A helical surface that mixes acidic and basic side chains with small nonpolar patches asks a binder to satisfy charges and cover hydrocarbon at once. Here that surface belongs to a homeodomain phBC6A51-type domain-containing protein from unclassified Acidobacteriota, and the binder is an antibody Fv. Every structure and outcome below is a model's prediction, untested by experiment.

Target: MSLPKNDRNFRPESGNRFPTVPFATAVAAALHREYDHTGDGVARVVALTGANERTVRNWFEAKNGPGGDYLIALCRHSDEVLEIILTLAGRATLAKVASLEQVRRRLTEVRTLLVGLDLD

Starting Fv: VH: QVQLQQPGTELVKPGASVKLSCKASGYTFTDYYMHWVKQRPGQGLEWIGHIYPGSGNTNYNEKFKRMATLTVDKSSSTAYMQLSSLTSEDSAVYYCARQPAPRYGKMDYWGQGTSVTVSS VL: EIQMTQTTSSLSASLGDRVTISCRASQDVLYFLNWYQQKPDGTVKLLIYYTDSLHSGVPSRFSGSGSGTDYSLTISNLEQEDIATYFCQQSFSTTLTFGGGTKLEIK

Binder residues carry HC (heavy chain) or LC (light chain), numbered sequentially along each chain; unprefixed residues are the target's. Each candidate is compared with the parent, the best design so far.

Where HC R103H/LC D28L is introduced, predicted affinity drops sharply. In CDR-H3, histidine gives up the arginine's salt bridge with Glu83 and only grazes Glu80. In CDR-L1, leucine packs against Pro19 and Val21 but cannot keep the aspartate's hydrogen bond to the Thr20 backbone. Either polar loss could be responsible.

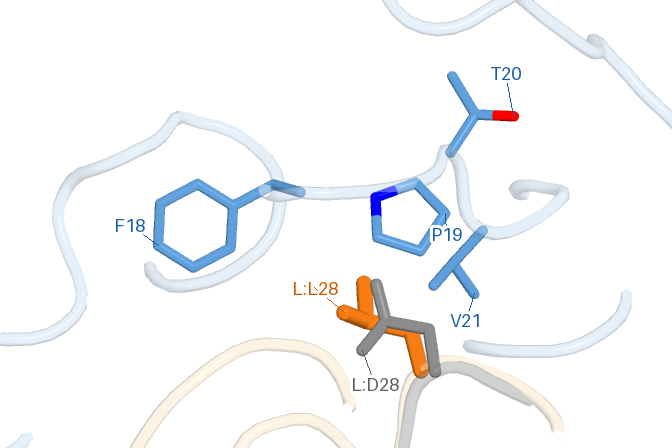
LC D28L beside Pro19, Thr20 and Val21, with the old side chain gray, the new one orange and target residues blue. Here and below, any dashes link polar atoms that lie close in one sampled model; the description keeps to bonds found in a majority of the models.

With HC P102A/LC F92D in place, the binder is predicted to fall far short of the parent. HC Pro102 rests on Glu34 and Glu80, and LC Phe92 in CDR-L3 covers Thr25, Ala26 and Ala29. The candidate has no reliable pose. A carboxylate plausibly suits that largely nonpolar patch poorly, though the two mutations are not separated.

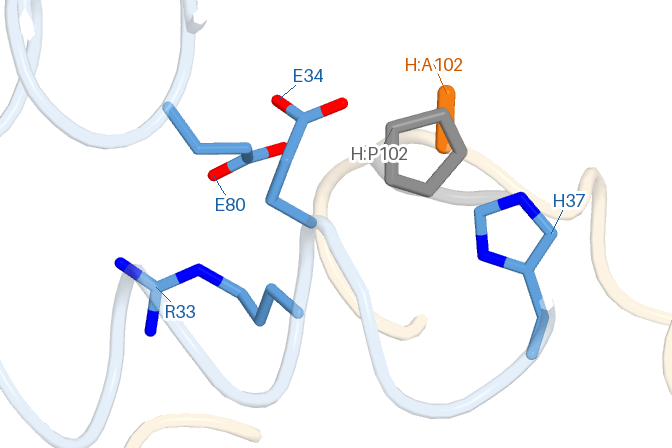
HC P102A, laid onto the parent's pose, near Arg33, Glu34, His37 and Glu80.

In simulations of the complex, the HC N57H/LC S53W variant is predicted to bind more favorably than the parent, and it takes the parent's place. HC His57 in CDR-H2 trades a hydrogen bond to the Asp36 backbone for packing on that residue. LC Trp53 in CDR-L2 makes a similar trade at Lys96. Broader ring surfaces may outweigh the lost bonds, but the credit is shared.

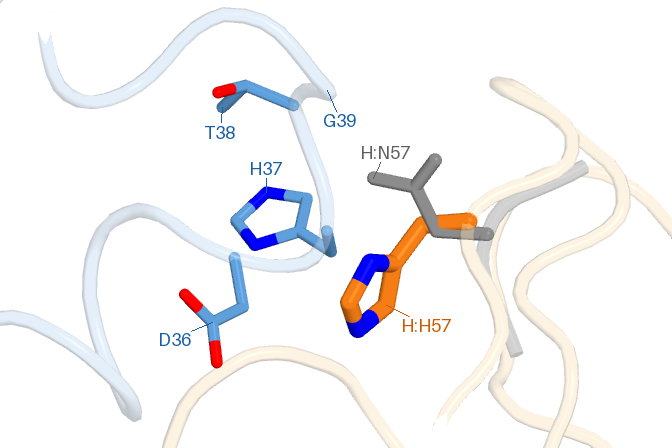
HC N57H beside Asp36, His37, Thr38 and Gly39.

Where HC Y52R is made, computed affinity falls steeply. The CDR-H2 tyrosine packs against His37, whereas arginine finds no stable partner. The pose shifts, and HC Tyr33 and HC Ala101 also lose contacts with His37. The ring appears to help hold a cradle around this histidine.

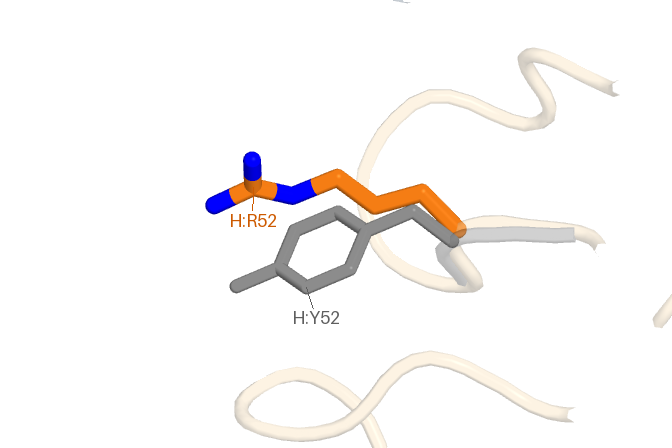
HC Y52R, with the old binder laid onto the new pose and no target residue close enough to draw.

With LC F92I/T94A in place, the binder greatly underperforms the parent in the model. LC Phe92 spans Val21, Thr25, Ala26 and Ala29 and bonds to Arg33 through its backbone, while LC Thr94 leans on His32. No dependable pose emerges. Both replacements are nonpolar but smaller, so lost coverage is a likely cause.

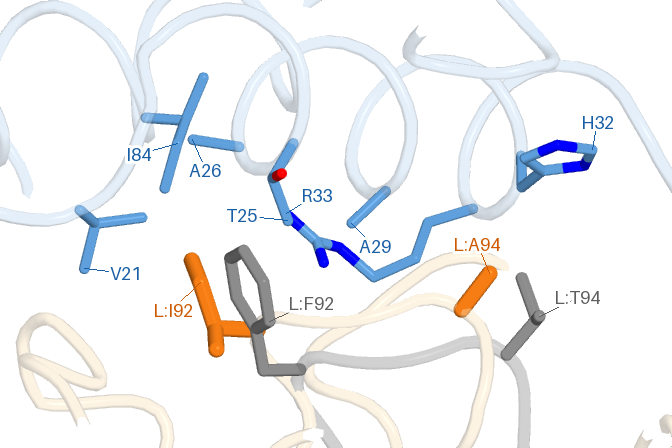
LC F92I/T94A near Val21, Thr25, Ala26, Ala29, His32 and Arg33.

In simulations, the HC R103H variant is expected to bind about as favorably as the parent, which is retained. Arginine's salt bridges with Glu80 and Glu83 and hydrogen bond to Ser99 give way to glancing contact with Arg33 and Glu80. Exposed ion pairs may earn little once displaced water is paid for. This casts suspicion on LC D28L in the earlier pairing, although the parent differs.

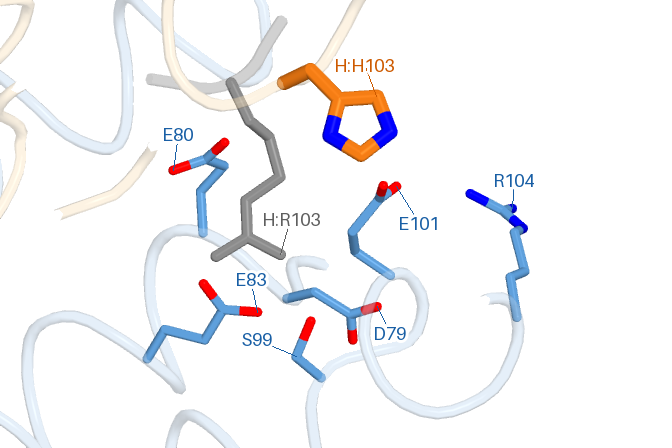
HC R103H near Asp79, Glu80, Glu83 and Ser99.

Where HC P102R is made, predicted affinity climbs, and the candidate becomes the parent. Proline packs on Glu34 and His37, yet the arginine holds no consistent contact in this model. A positive charge near acidic residues could help, but the contacts do not explain the gain.

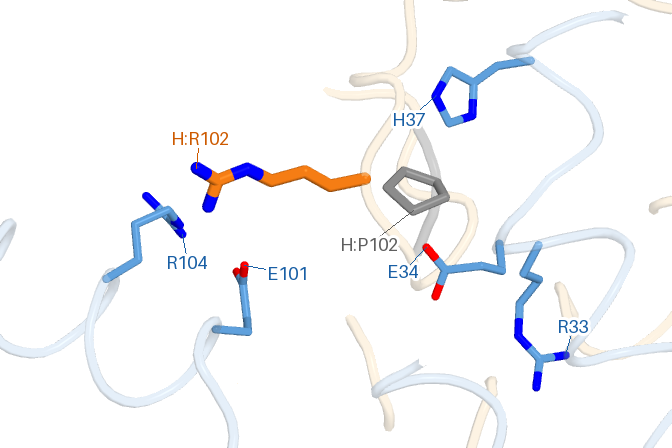
HC P102R near Arg33, Glu34, His37 and Glu101.

With HC P100K/R103Q in place, the binder outperforms the parent in prediction, and both mutations are carried forward. Neither proline nor lysine at HC 100 steadily touches the target. HC 103 merely exchanges a brush with Asp79 and Glu80 for one with Glu101. However, HC Arg102 gains a hydrogen bond to His37, suggesting that the pair acts indirectly by resettling CDR-H3.

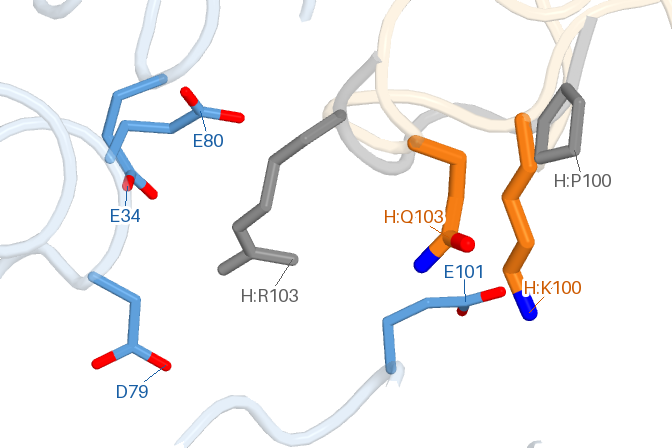
HC P100K/R103Q near Glu34, Asp79, Glu80 and Glu101.

In simulations, the LC L30T/W53L variant is predicted to bind less favorably than the parent. Threonine keeps the leucine's contacts with Val21, Ile84 and Thr87 but misses Pro19. In this parent LC Trp53 lies against Lys96, Glu101, Gln102 and Arg105 and hydrogen-bonds to Gln102; leucine keeps none of this. Nearby LC Tyr49 also lets go of Glu101 and Arg104. Both mutations shrink a packing surface, and either may contribute.

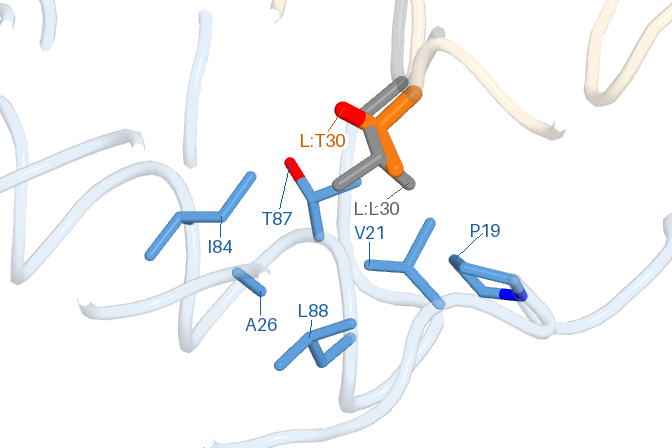
LC L30T near Pro19, Val21, Ile84 and Thr87.

Where LC Y49P is made, modelled affinity plunges. This framework tyrosine packs on Glu101 and hydrogen-bonds to Glu101, Arg104 and Arg105. Proline has neither the reach nor the hydroxyl and makes no lasting contact. The pose moves, and HC Arg102 loses its packing on Glu34 and its hold on His37.

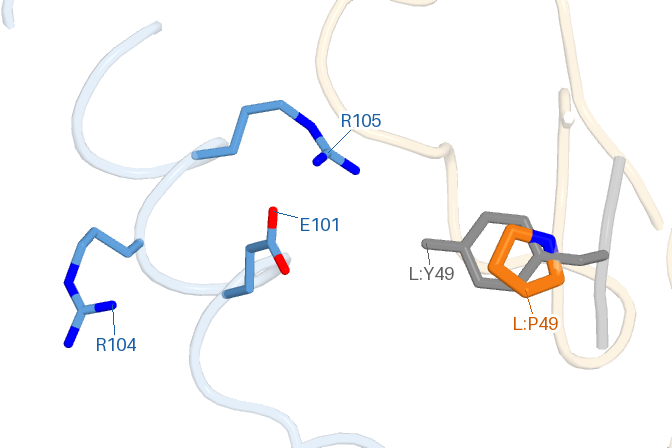
LC Y49P near Glu101, Arg104 and Arg105.

With HC R102A/LC F32W in place, the binder is predicted to trail the parent by a wide margin. HC Arg102 now packs on Glu34, His37 and Glu80, forming a salt bridge with Glu34 and a hydrogen bond to His37. Alanine only skims Arg33 and Glu80. In CDR-L1, tryptophan keeps the phenylalanine's contact with Arg33 but loses Ile84. Lost charge pairing and a poorly fitting ring could both matter.

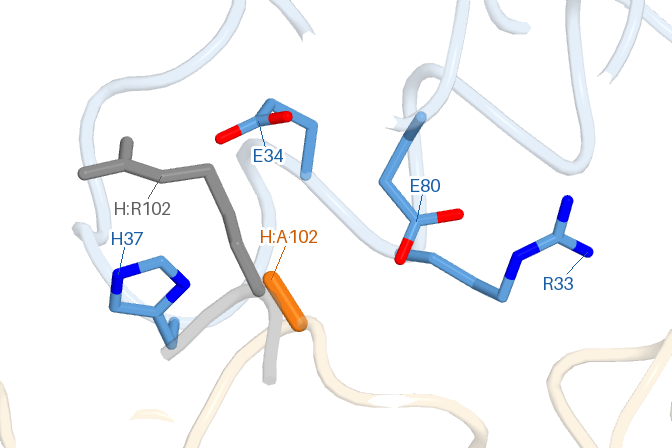
HC R102A near Arg33, Glu34, His37 and Glu80.

In simulations, the HC R102Y variant is computed to bind far less favorably than the parent. The arginine's network with Glu34, His37 and Glu80 gives way to a complex with no trustworthy pose. Tyrosine is large and can donate a hydrogen bond, so the arginine's charge and flexibility are probably what suit this acidic spot.

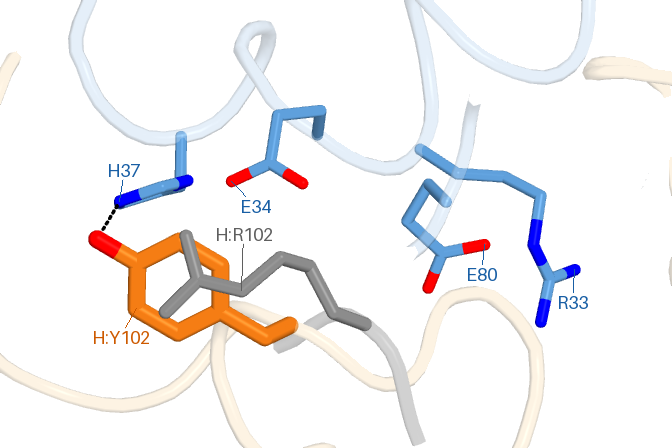
HC R102Y near Arg33, Glu34, His37 and Glu80.

Where LC Y49H is made, predicted affinity declines heavily. Histidine retains a ring but none of the tyrosine's steady contacts with Glu101, Arg104 and Arg105. The pose shifts, and HC Arg102 pairs with Asp79 while losing His37. Taken with the proline result, this suggests a need for tyrosine's length and hydroxyl.

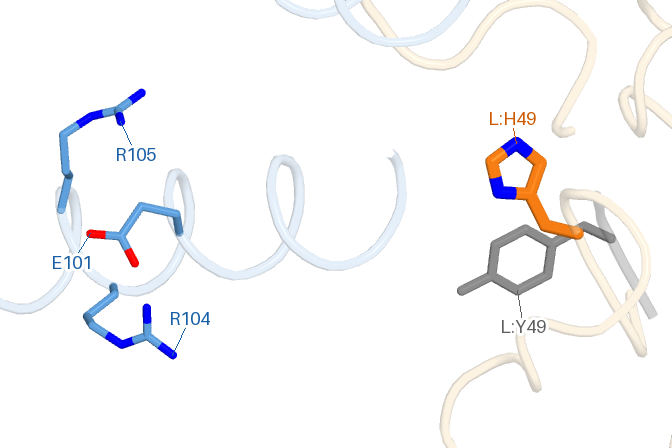
LC Y49H near Glu101, Arg104 and Arg105.

With LC D52Y in place, the binder underperforms the parent in the model. The CDR-L2 aspartate forms a salt bridge with Lys96; tyrosine packs on that lysine and hydrogen-bonds to it without balancing its charge. HC Lys106 and LC Tyr49 also lose their bonds to Glu101. The ion pair seems worth more than the added surface.

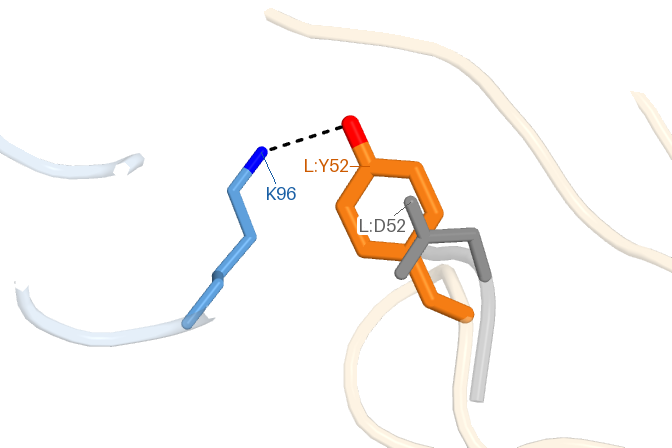
LC D52Y beside Lys96.

In simulations, the HC Y104G/LC L30F variant is expected to bind less favorably than the parent. Glycine removes the CDR-H3 tyrosine's hydrogen bond to Glu83 and its packing on Glu101, and barely meets Glu80. Phenylalanine reaches Leu88 but loses the leucine's contact with Pro19. The pose shifts, and a looser loop or a bulkier ring could each be the reason.

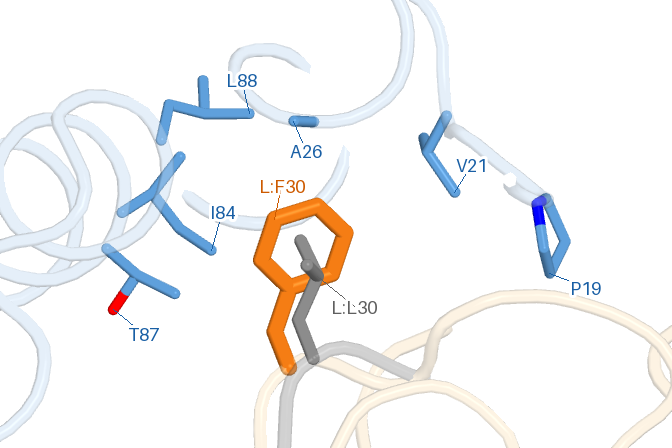
LC L30F near Pro19, Val21, Ile84, Thr87 and Leu88.

Where LC F92R is made, computed affinity collapses. Arginine replaces the ring covering Val21, Thr25, Ala26 and Ala29, and the model finds no convincing pose. With the aspartate and isoleucine candidates also faring badly, this patch appears to prefer a broad, uncharged ring.

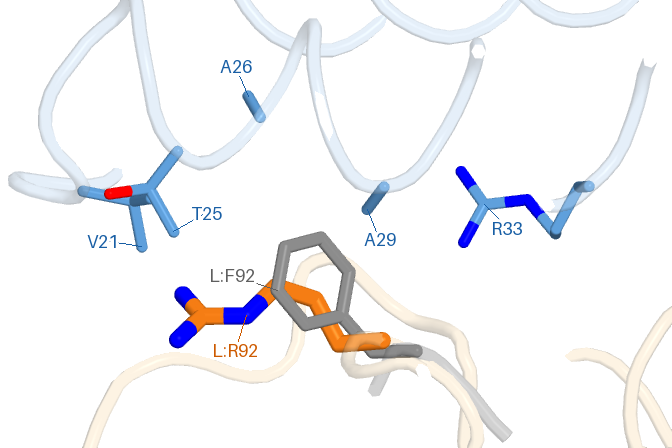
LC F92R near Val21, Thr25, Ala26, Ala29 and Arg33.

The best design overall carries HC N57H/P100K/P102R/R103Q and LC S53W. It is predicted to bind far better than the starting Fv, with a confidently modelled interface.

Final Fv: VH: QVQLQQPGTELVKPGASVKLSCKASGYTFTDYYMHWVKQRPGQGLEWIGHIYPGSGHTNYNEKFKRMATLTVDKSSSTAYMQLSSLTSEDSAVYYCARQKARQYGKMDYWGQGTSVTVSS VL: EIQMTQTTSSLSASLGDRVTISCRASQDVLYFLNWYQQKPDGTVKLLIYYTDWLHSGVPSRFSGSGSGTDYSLTISNLEQEDIATYFCQQSFSTTLTFGGGTKLEIK

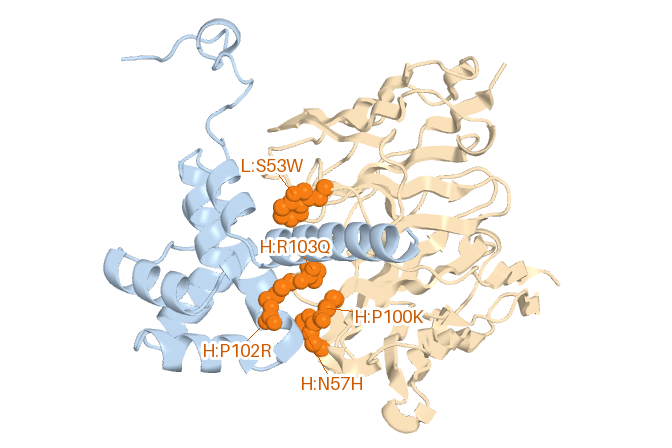
The whole final complex, with the target pale blue, the binder pale orange and side chains that differ from the start as orange spheres.

Against this target, the predictions favor aromatic side chains at three anchors: LC Phe92 over the patch around Ala26, HC Tyr52 against His37, and framework LC Tyr49 among Glu101, Arg104 and Arg105. They favor complementary charge at HC Arg102, facing Glu34, and LC Asp52, facing Lys96, while the arginine at HC 103 appears dispensable. Paired mutations give more tentative support to rings at HC 57 and LC 53, and to keeping LC Asp28, LC Leu30, LC Phe32 and HC Tyr104. The predictions argue against putting charge on the nonpolar patch, shortening the anchoring rings, or replacing the charges at HC 102 and LC 52 with neutral bulk.